Substitutions in a minibinder against a Duganella FlxA-like protein

A methionine, flexible and hydrophobic, sits midway along the binding site of the target, a FlxA-like family protein from Duganella. The helical surface around it mixes leucines, isoleucines and further methionines with many glutamines and some charged side chains. The binder is an 82-residue minibinder that approaches with two helices and their connecting loop.

Target sequence: MLSGISGGMRGGTDNVGSQNLISRIQTQIKGLRKQLTALQKQLQEVTDPEERKMLMKQIQDLQQIIQMMEQQIAQIQANDLRKAAMRERAQQAQK

Starting binder: KKKIDDDEIEILREFFEFIRRFFKTNNEIIRAIASGDDPDDEDDFLFFMNNTLKMAMIIFKRFIFRFRVRRASRRRRRRAKA

Structure prediction before any mutation:
């Protein structure tokens, strides 16, 4: 047996749910960055001006999605900080 | 007029699978934010709803473009000997 004693940290008593959400968004970003890299490589090979223009637009759209997902992470972290501050105030008010 | 072949069906399946997982993840985010009684959670809820909708529109536009590019490649593949 020997390894299960310290595994009780997943009690859901803190922001474990938020960390799971952030991790899922980070996994989605990682997949999107792989697609972005592939599109950038295609752009180096394509010479037709019309195809290059369409590829550049697709790259821009993908970058925008990644940026919006990073904003989601920042907003989740800000929400966590706000809730922690509220718990601190509630504890002080009981005094 | 043109029939959708097996390769194009697979692209559609991949897109719908991505969309399904995307909305599932975003729905879980929205539910986690809305589970508190904090009045400021309403602003976060509206942010995530609006953000999710905007991202879904971009994802769909990108899928349509990729689908059209794949059909053009299919036409090149048919040049084997004709």
């Amino acid at each position: 047996m020997l390894s299960g004693i310290s595994g009780g940290m997943r009690g859901g008593t803190d922001n474990v749910g938020s960390q799971n959400l952030i991790s899922r968004i980070q996994t989605q970003i990682k997949g999107l960055r792989k697609q972005l890299t592939a599109l950038q490589k295609q752009l180096q090979e394509v010479t037709d001006p019309e195809e290059r223009k369409m590829l550049m637009k697709q790259i821009q759209d993908l970058q925008q999605i990644i940026q919006m997902m990073e904003q989601q992470i920042a907003q989740i972290q800000a929400n966590d900080l706000r809730k922690a501050a509220m718990r601190e105030r509630a504890q002080q008010a009981q005094k | 007029k043109k029939k959708i072949d097996d390769d194009e069906i697979e692209i559609l399946r991949e897109f719908f699978e991505f969309i399904r997982r995307f909305f599932k993840t975003n729905n879980e985010i929205i539910r986690a934010i809305a589970s508190g009684d904090d009045p400021d959670d309403e602003d976060d809820f509206l942010f995530f709803m609006n953000n999710t909708l905007k991202m879904a529109m971009i994802i769909f536009k990108r899928f349509i473009f990729r689908f059209r590019v794949r059909r053009a490649s299919r036409r090149r593949r048919r040049r084997a000997k004709a």

All structures and effects on binding here are a prediction model's informed guesses, not measurements. Each candidate is built from and compared with the reference, the best design so far. Substitutions are always in the binder.

The first candidate changes Ile58 to Leu, in the second helix. It would seem that this leaves predicted affinity higher. Isoleucine touches the target's Asp61, Gln64 and Ile65, and leucine keeps the latter two. The contacts offer no clear reason for the gain, though leucine, unbranched next to the backbone, generally suits a helix better. This candidate becomes the reference.

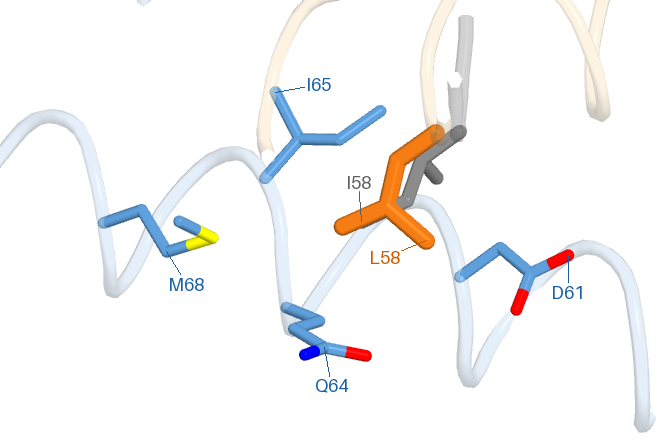
Ile58 to Leu beside the target's Asp61, Gln64, Ile65 and Met68, with the old side chain gray, the new one orange and target residues blue. In every panel, a dashed line is a polar contact in that particular model; the text follows the consensus of the predictions, so the two can differ.

Next is Phe47 to Ala, in the same helix. Expected effect on affinity: strongly detrimental. The phenyl ring rests against the target's Gln71 and Gln75, and without it the model cannot place the binder reliably. A methyl group presumably covers too little of these long side chains.

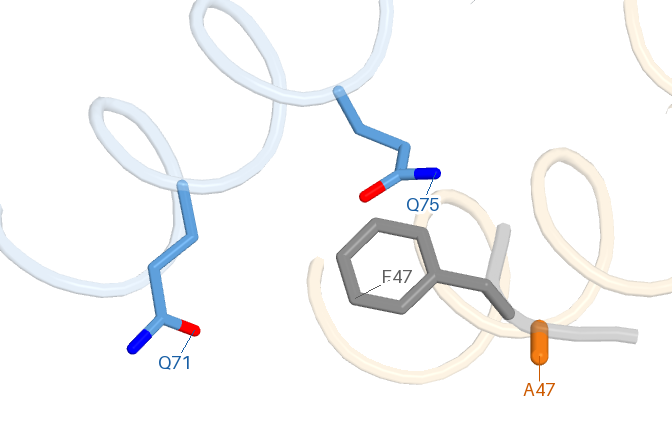
Phe47 to Ala, overlaid on the earlier pose, with target Gln71 and Gln75.

One position along comes Phe48 to Tyr. Basically, this pushes predicted binding sharply downward. Phenylalanine nestles among the target's Gln72, Gln75 and Ile76, while the tyrosine variant has no dependable bound arrangement. The only addition is a hydroxyl, which suggests a snug space with little tolerance for a polar tip.

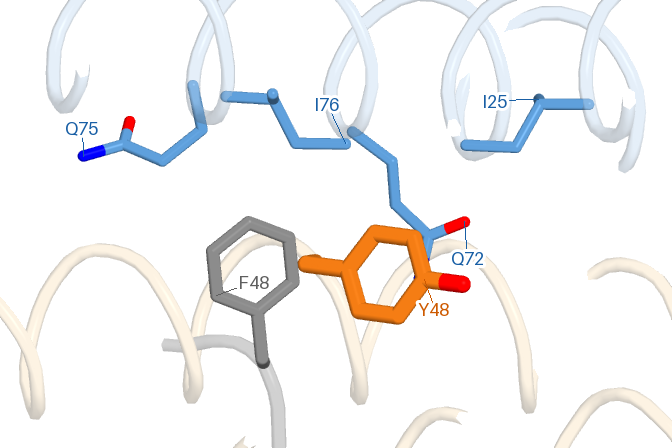
Phe48 to Tyr, overlaid on the earlier pose, with target Ile25, Gln72, Gln75 and Ile76.

Ile29 to Val, in the first helix, is paired with Asp44 to Gln, in the second. This candidate is predicted to bind far less strongly than the reference. Valine retains isoleucine's contacts with the target's Leu21 and Ile76. Aspartate hydrogen-bonds to target Gln75 and Asn79 and forms a salt bridge with Arg82, whereas neutral glutamine merely brushes Asn79 and Arg82. That loss is a plausible cause, but the substitutions are not separated.

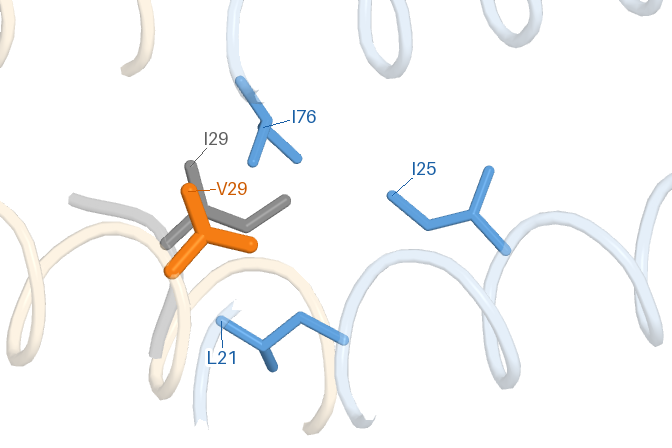
Ile29 to Val with target Leu21, Ile25 and Ile76.

The Glu28 to Lys variant alters the first helix. Toward the target, it is predicted to be much the weaker binder. Glutamate forms a salt bridge with the target's Arg24, and lysine would instead present a like charge. Repulsion may contribute, although the modelled complex is too uncertain to show it.

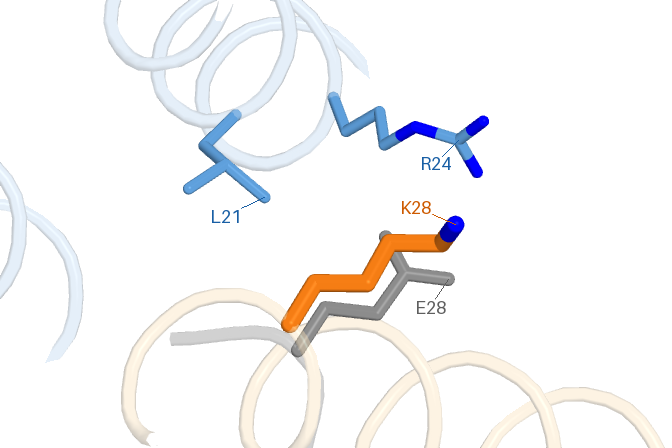
Glu28 to Lys with target Leu21 and Arg24.

With Phe47 to Thr, it would seem that predicted affinity ends up far lower. As with alanine, the ring that covers the target's Gln71 and Gln75 is gone and no trustworthy complex emerges. Threonine's hydroxyl could pair with an amide, but a broad surface appears to matter more here.

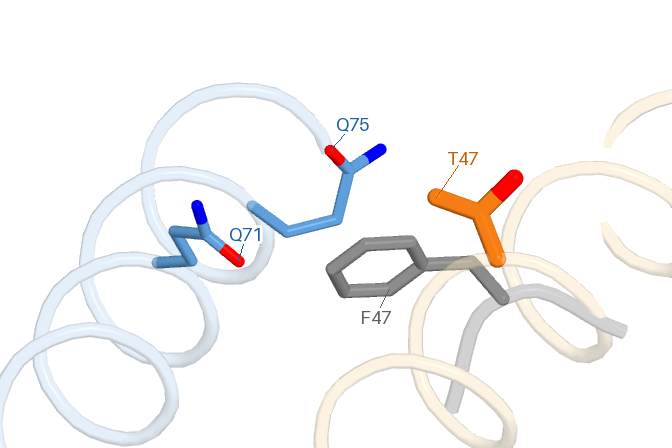
Phe47 to Thr, overlaid on the earlier pose, with target Gln71 and Gln75.

Asn51 to Phe sits mid-interface on the second helix. Expected effect on affinity: detrimental. Asparagine only grazes the target's Met68, Gln71 and Gln72, while phenylalanine lies properly against Met68 and Gln72. However, the binder's Met55 trades target Gln72 for Ile65, and its Asp41 loses a salt bridge with target Arg82. The ring may gain its contacts by disturbing the wider fit.

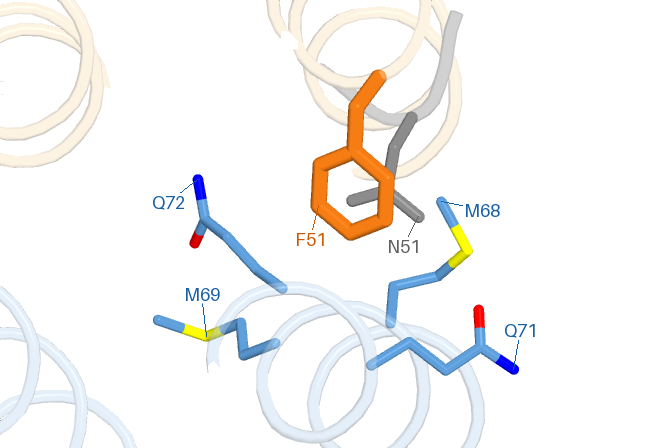
Asn51 to Phe with target Met68, Met69, Gln71 and Gln72.

Basically, Phe48 to Asn pushes computed binding far downward. The ring between the target's Gln72, Gln75 and Ile76 gives way to a small amide, and the binder's placement becomes uncertain. Taken with tyrosine, this suggests that the spot prefers a large, wholly nonpolar group.

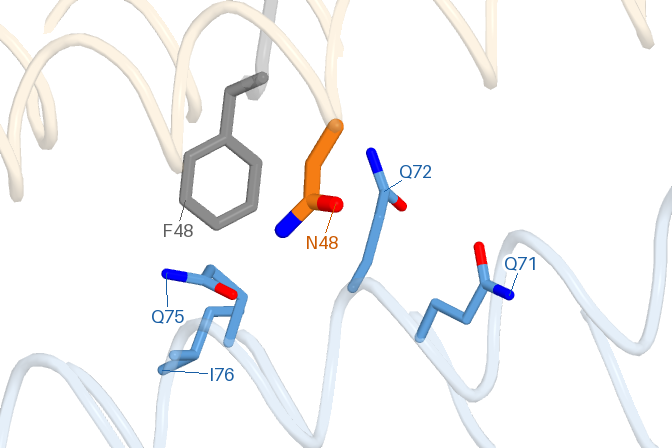
Phe48 to Asn, overlaid on the earlier pose, with target Gln71, Gln72, Gln75 and Ile76.

The next candidate combines Glu28 to Trp with Phe65 to Tyr, late in the second helix. In the prediction, it binds less strongly than the reference. Tryptophan exchanges the salt bridge to target Arg24 for contact with Leu21. Tyrosine keeps phenylalanine's contacts with target Met54 and Gln58 and adds Lys57. The binder's Asp41 also loses target Arg82. Extra surface may not repay the lost charge pairs, though neither substitution can be blamed individually.

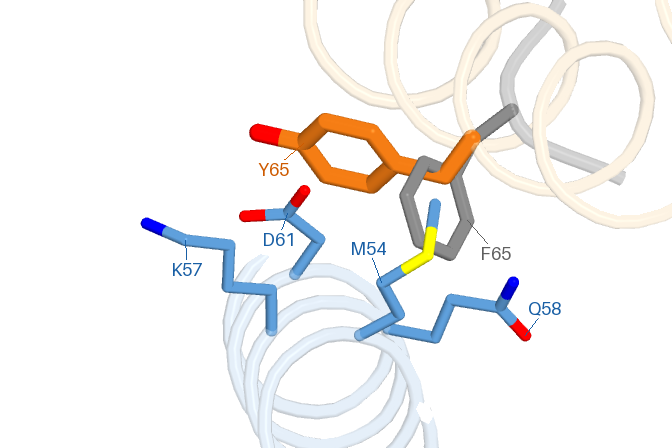
Phe65 to Tyr with target Met54, Lys57, Gln58 and Asp61.

The Arg66 to Tyr variant changes the neighboring position. It is expected to be the weaker binder. Arginine scarcely reaches the target's Gln58, while tyrosine settles against Met54, as does the binder's Val69. At the other end of the interface, binder Asp41 again parts from target Arg82, so the local gain may come at a distant cost.

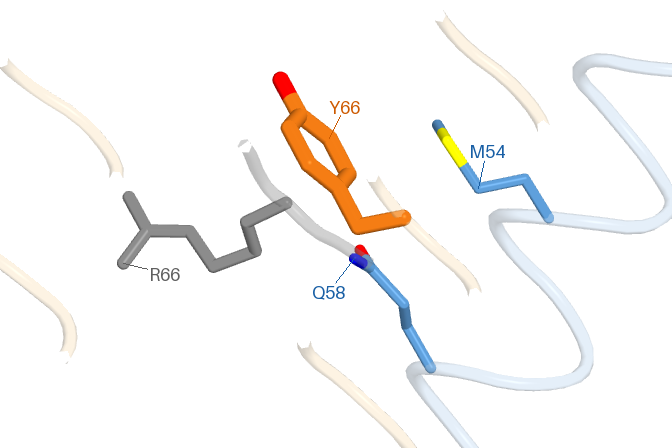
Arg66 to Tyr with target Met54 and Gln58.

It would seem that Phe65 to Pro leaves predicted affinity much lower. Phenylalanine leans on the target's Met54 and Gln58, and the proline variant yields no credible docking. Proline removes the ring and cannot donate a backbone hydrogen bond, so lost contact and a distorted helix may both contribute.

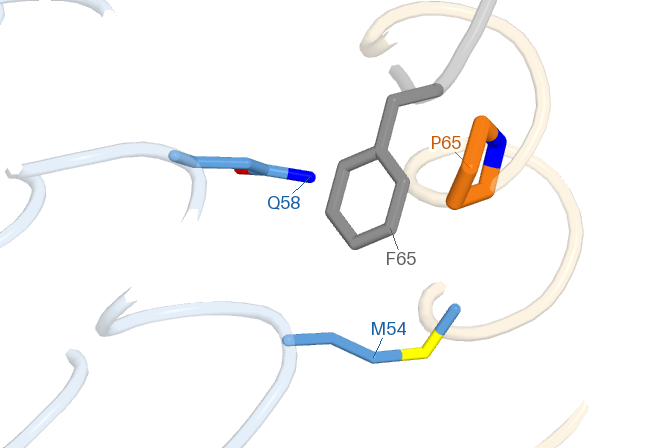
Phe65 to Pro with target Met54 and Gln58.

Glu28 to Tyr follows. Expected effect on affinity: severely detrimental. Tyrosine cannot reproduce the salt bridge with target Arg24, and the model finds no convincing way to seat the binder. Every candidate that gives up this glutamate is predicted weaker, pointing to a preference for negative charge, although the one containing tryptophan does still dock.

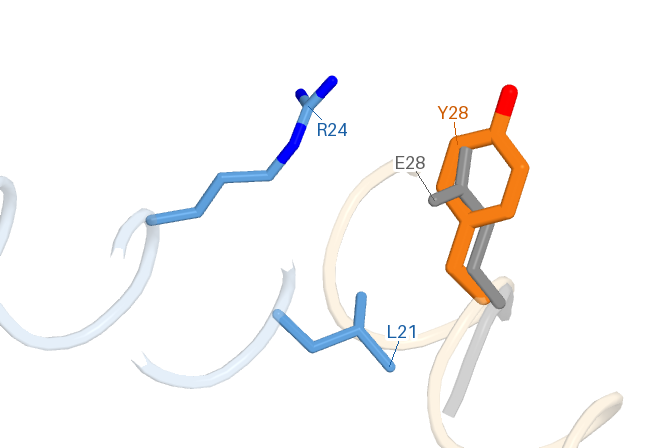
Glu28 to Tyr with target Leu21 and Arg24.

Next is Arg62 to His, in the second helix. Basically, this pushes predicted binding upward. Like arginine, histidine hydrogen-bonds to the target's Gln35 and touches Leu62, but it also lies against Gln58 and hydrogen-bonds to it. Elsewhere, binder Glu14 and the Phe18 backbone gain hydrogen bonds to target Gln35 and Gln28 respectively, and binder Ile59 reaches target Ile65. The compact polar ring may let the helices sit closer. This candidate, carrying Leu58 and His62, becomes the reference.

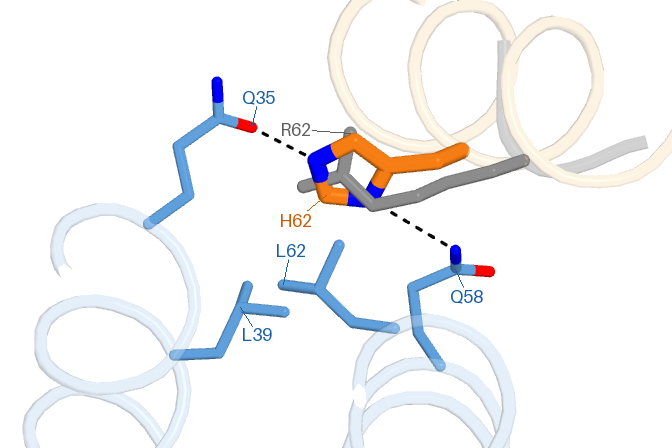
Arg62 to His with target Gln35, Leu39, Gln58 and Leu62.

Phe22 to Ile, in the first helix, comes with Arg76 to Lys, near the binder's end. This candidate is predicted to bind more strongly than the reference. Both positions lose contact: isoleucine hardly meets the target's Met69, where phenylalanine rested, and lysine has no lasting partner in place of arginine's salt bridge with target Glu51. The new bonds from binder Glu14 and Phe18 also disappear. Meanwhile, binder Thr25 hydrogen-bonds to target Gln28, the Ile33 backbone to target Lys83, and Asn51 to the target's Met68 backbone. The binder may settle better overall, but the credit cannot be divided. Both substitutions enter the reference.

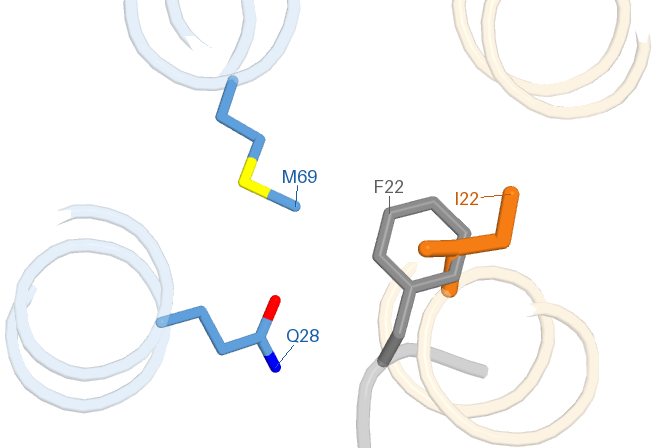
Phe22 to Ile with target Gln28 and Met69.

The Asn51 to Gln variant lengthens a side chain by one methylene. Toward the target, it is predicted to be the weaker binder. Asparagine now touches the target's Met68 and hydrogen-bonds to its backbone and to Gln72. Glutamine bonds to Gln71 instead, and binder Met55 loses target Ile65. Like phenylalanine, it may be too large for this spot.

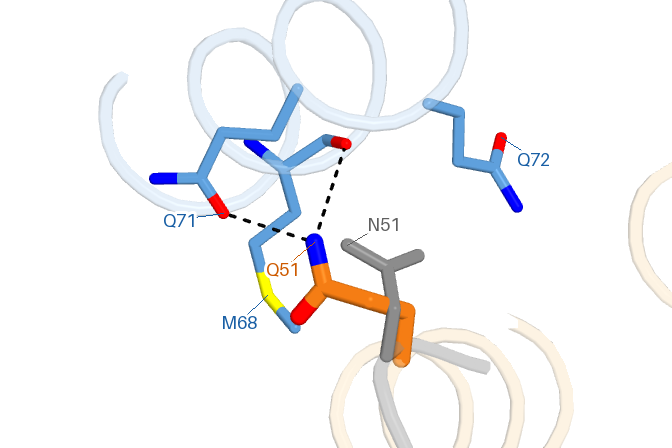
Asn51 to Gln with target Met68, Gln71 and Gln72.

Asp44 to Gln now accompanies Ile59 to Phe, both in the second helix. It would seem that the pair leaves predicted affinity lower. Phenylalanine keeps target Ile65 and adds Leu62. Glutamine bonds to target Asn79 but forfeits Gln75 and the Arg82 salt bridge, and nearby binder Ile33, Asp38 and Asp41 lose contacts too. Both candidates with Gln44 fare worse, which implicates the missing carboxylate without isolating it.

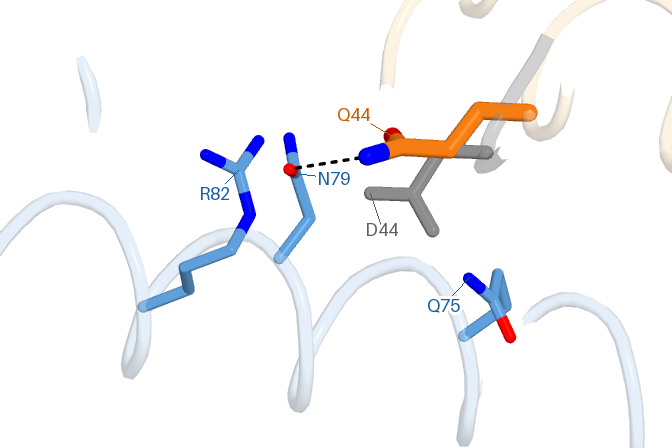
Asp44 to Gln with target Gln75, Asn79 and Arg82.

The best design overall carries Phe22 to Ile, Ile58 to Leu, Arg62 to His and Arg76 to Lys. It is predicted to bind far better than the start, with a confidently modelled interface.

Final binder: KKKIDDDEIEILREFFEFIRRIFKTNNEIIRAIASGDDPDDEDDFLFFMNNTLKMAMLIFKHFIFRFRVRRASRRKRRRAKA

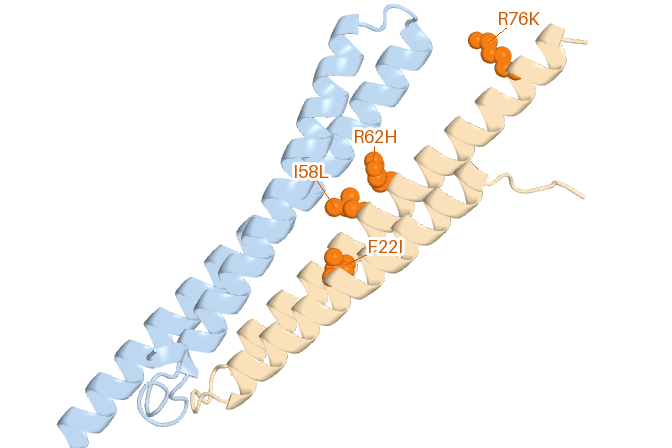
The final complex, with the target pale blue, the binder pale orange and side chains differing from the start as orange spheres.

The predictions favor a hydrophobic center with acidic side chains facing the target's arginines. Binder Phe47 and Phe48 cover the target's Gln71, Gln72, Gln75 and Ile76, while Met55, Leu58 and Ile59 gather around target Ile65. Beside target Met68, position 51 suits a short hydrogen-bonding asparagine. Binder Glu28 pairs with target Arg24, and Asp38, Asp41 and Asp44 with target Arg82. At the opposite end, the predictions favor a compact polar ring at binder position 62, whose histidine finally hydrogen-bonds to target Asp61, and retain Phe65 against target Met54.

They disfavor small side chains at binder position 47, polar groups at 48, larger ones at 51, proline at 65, tyrosine at 66, and loss of the acid at 28 or, less certainly, 44. Above all, they caution against added bulk that gains a local contact while a salt bridge elsewhere is lost.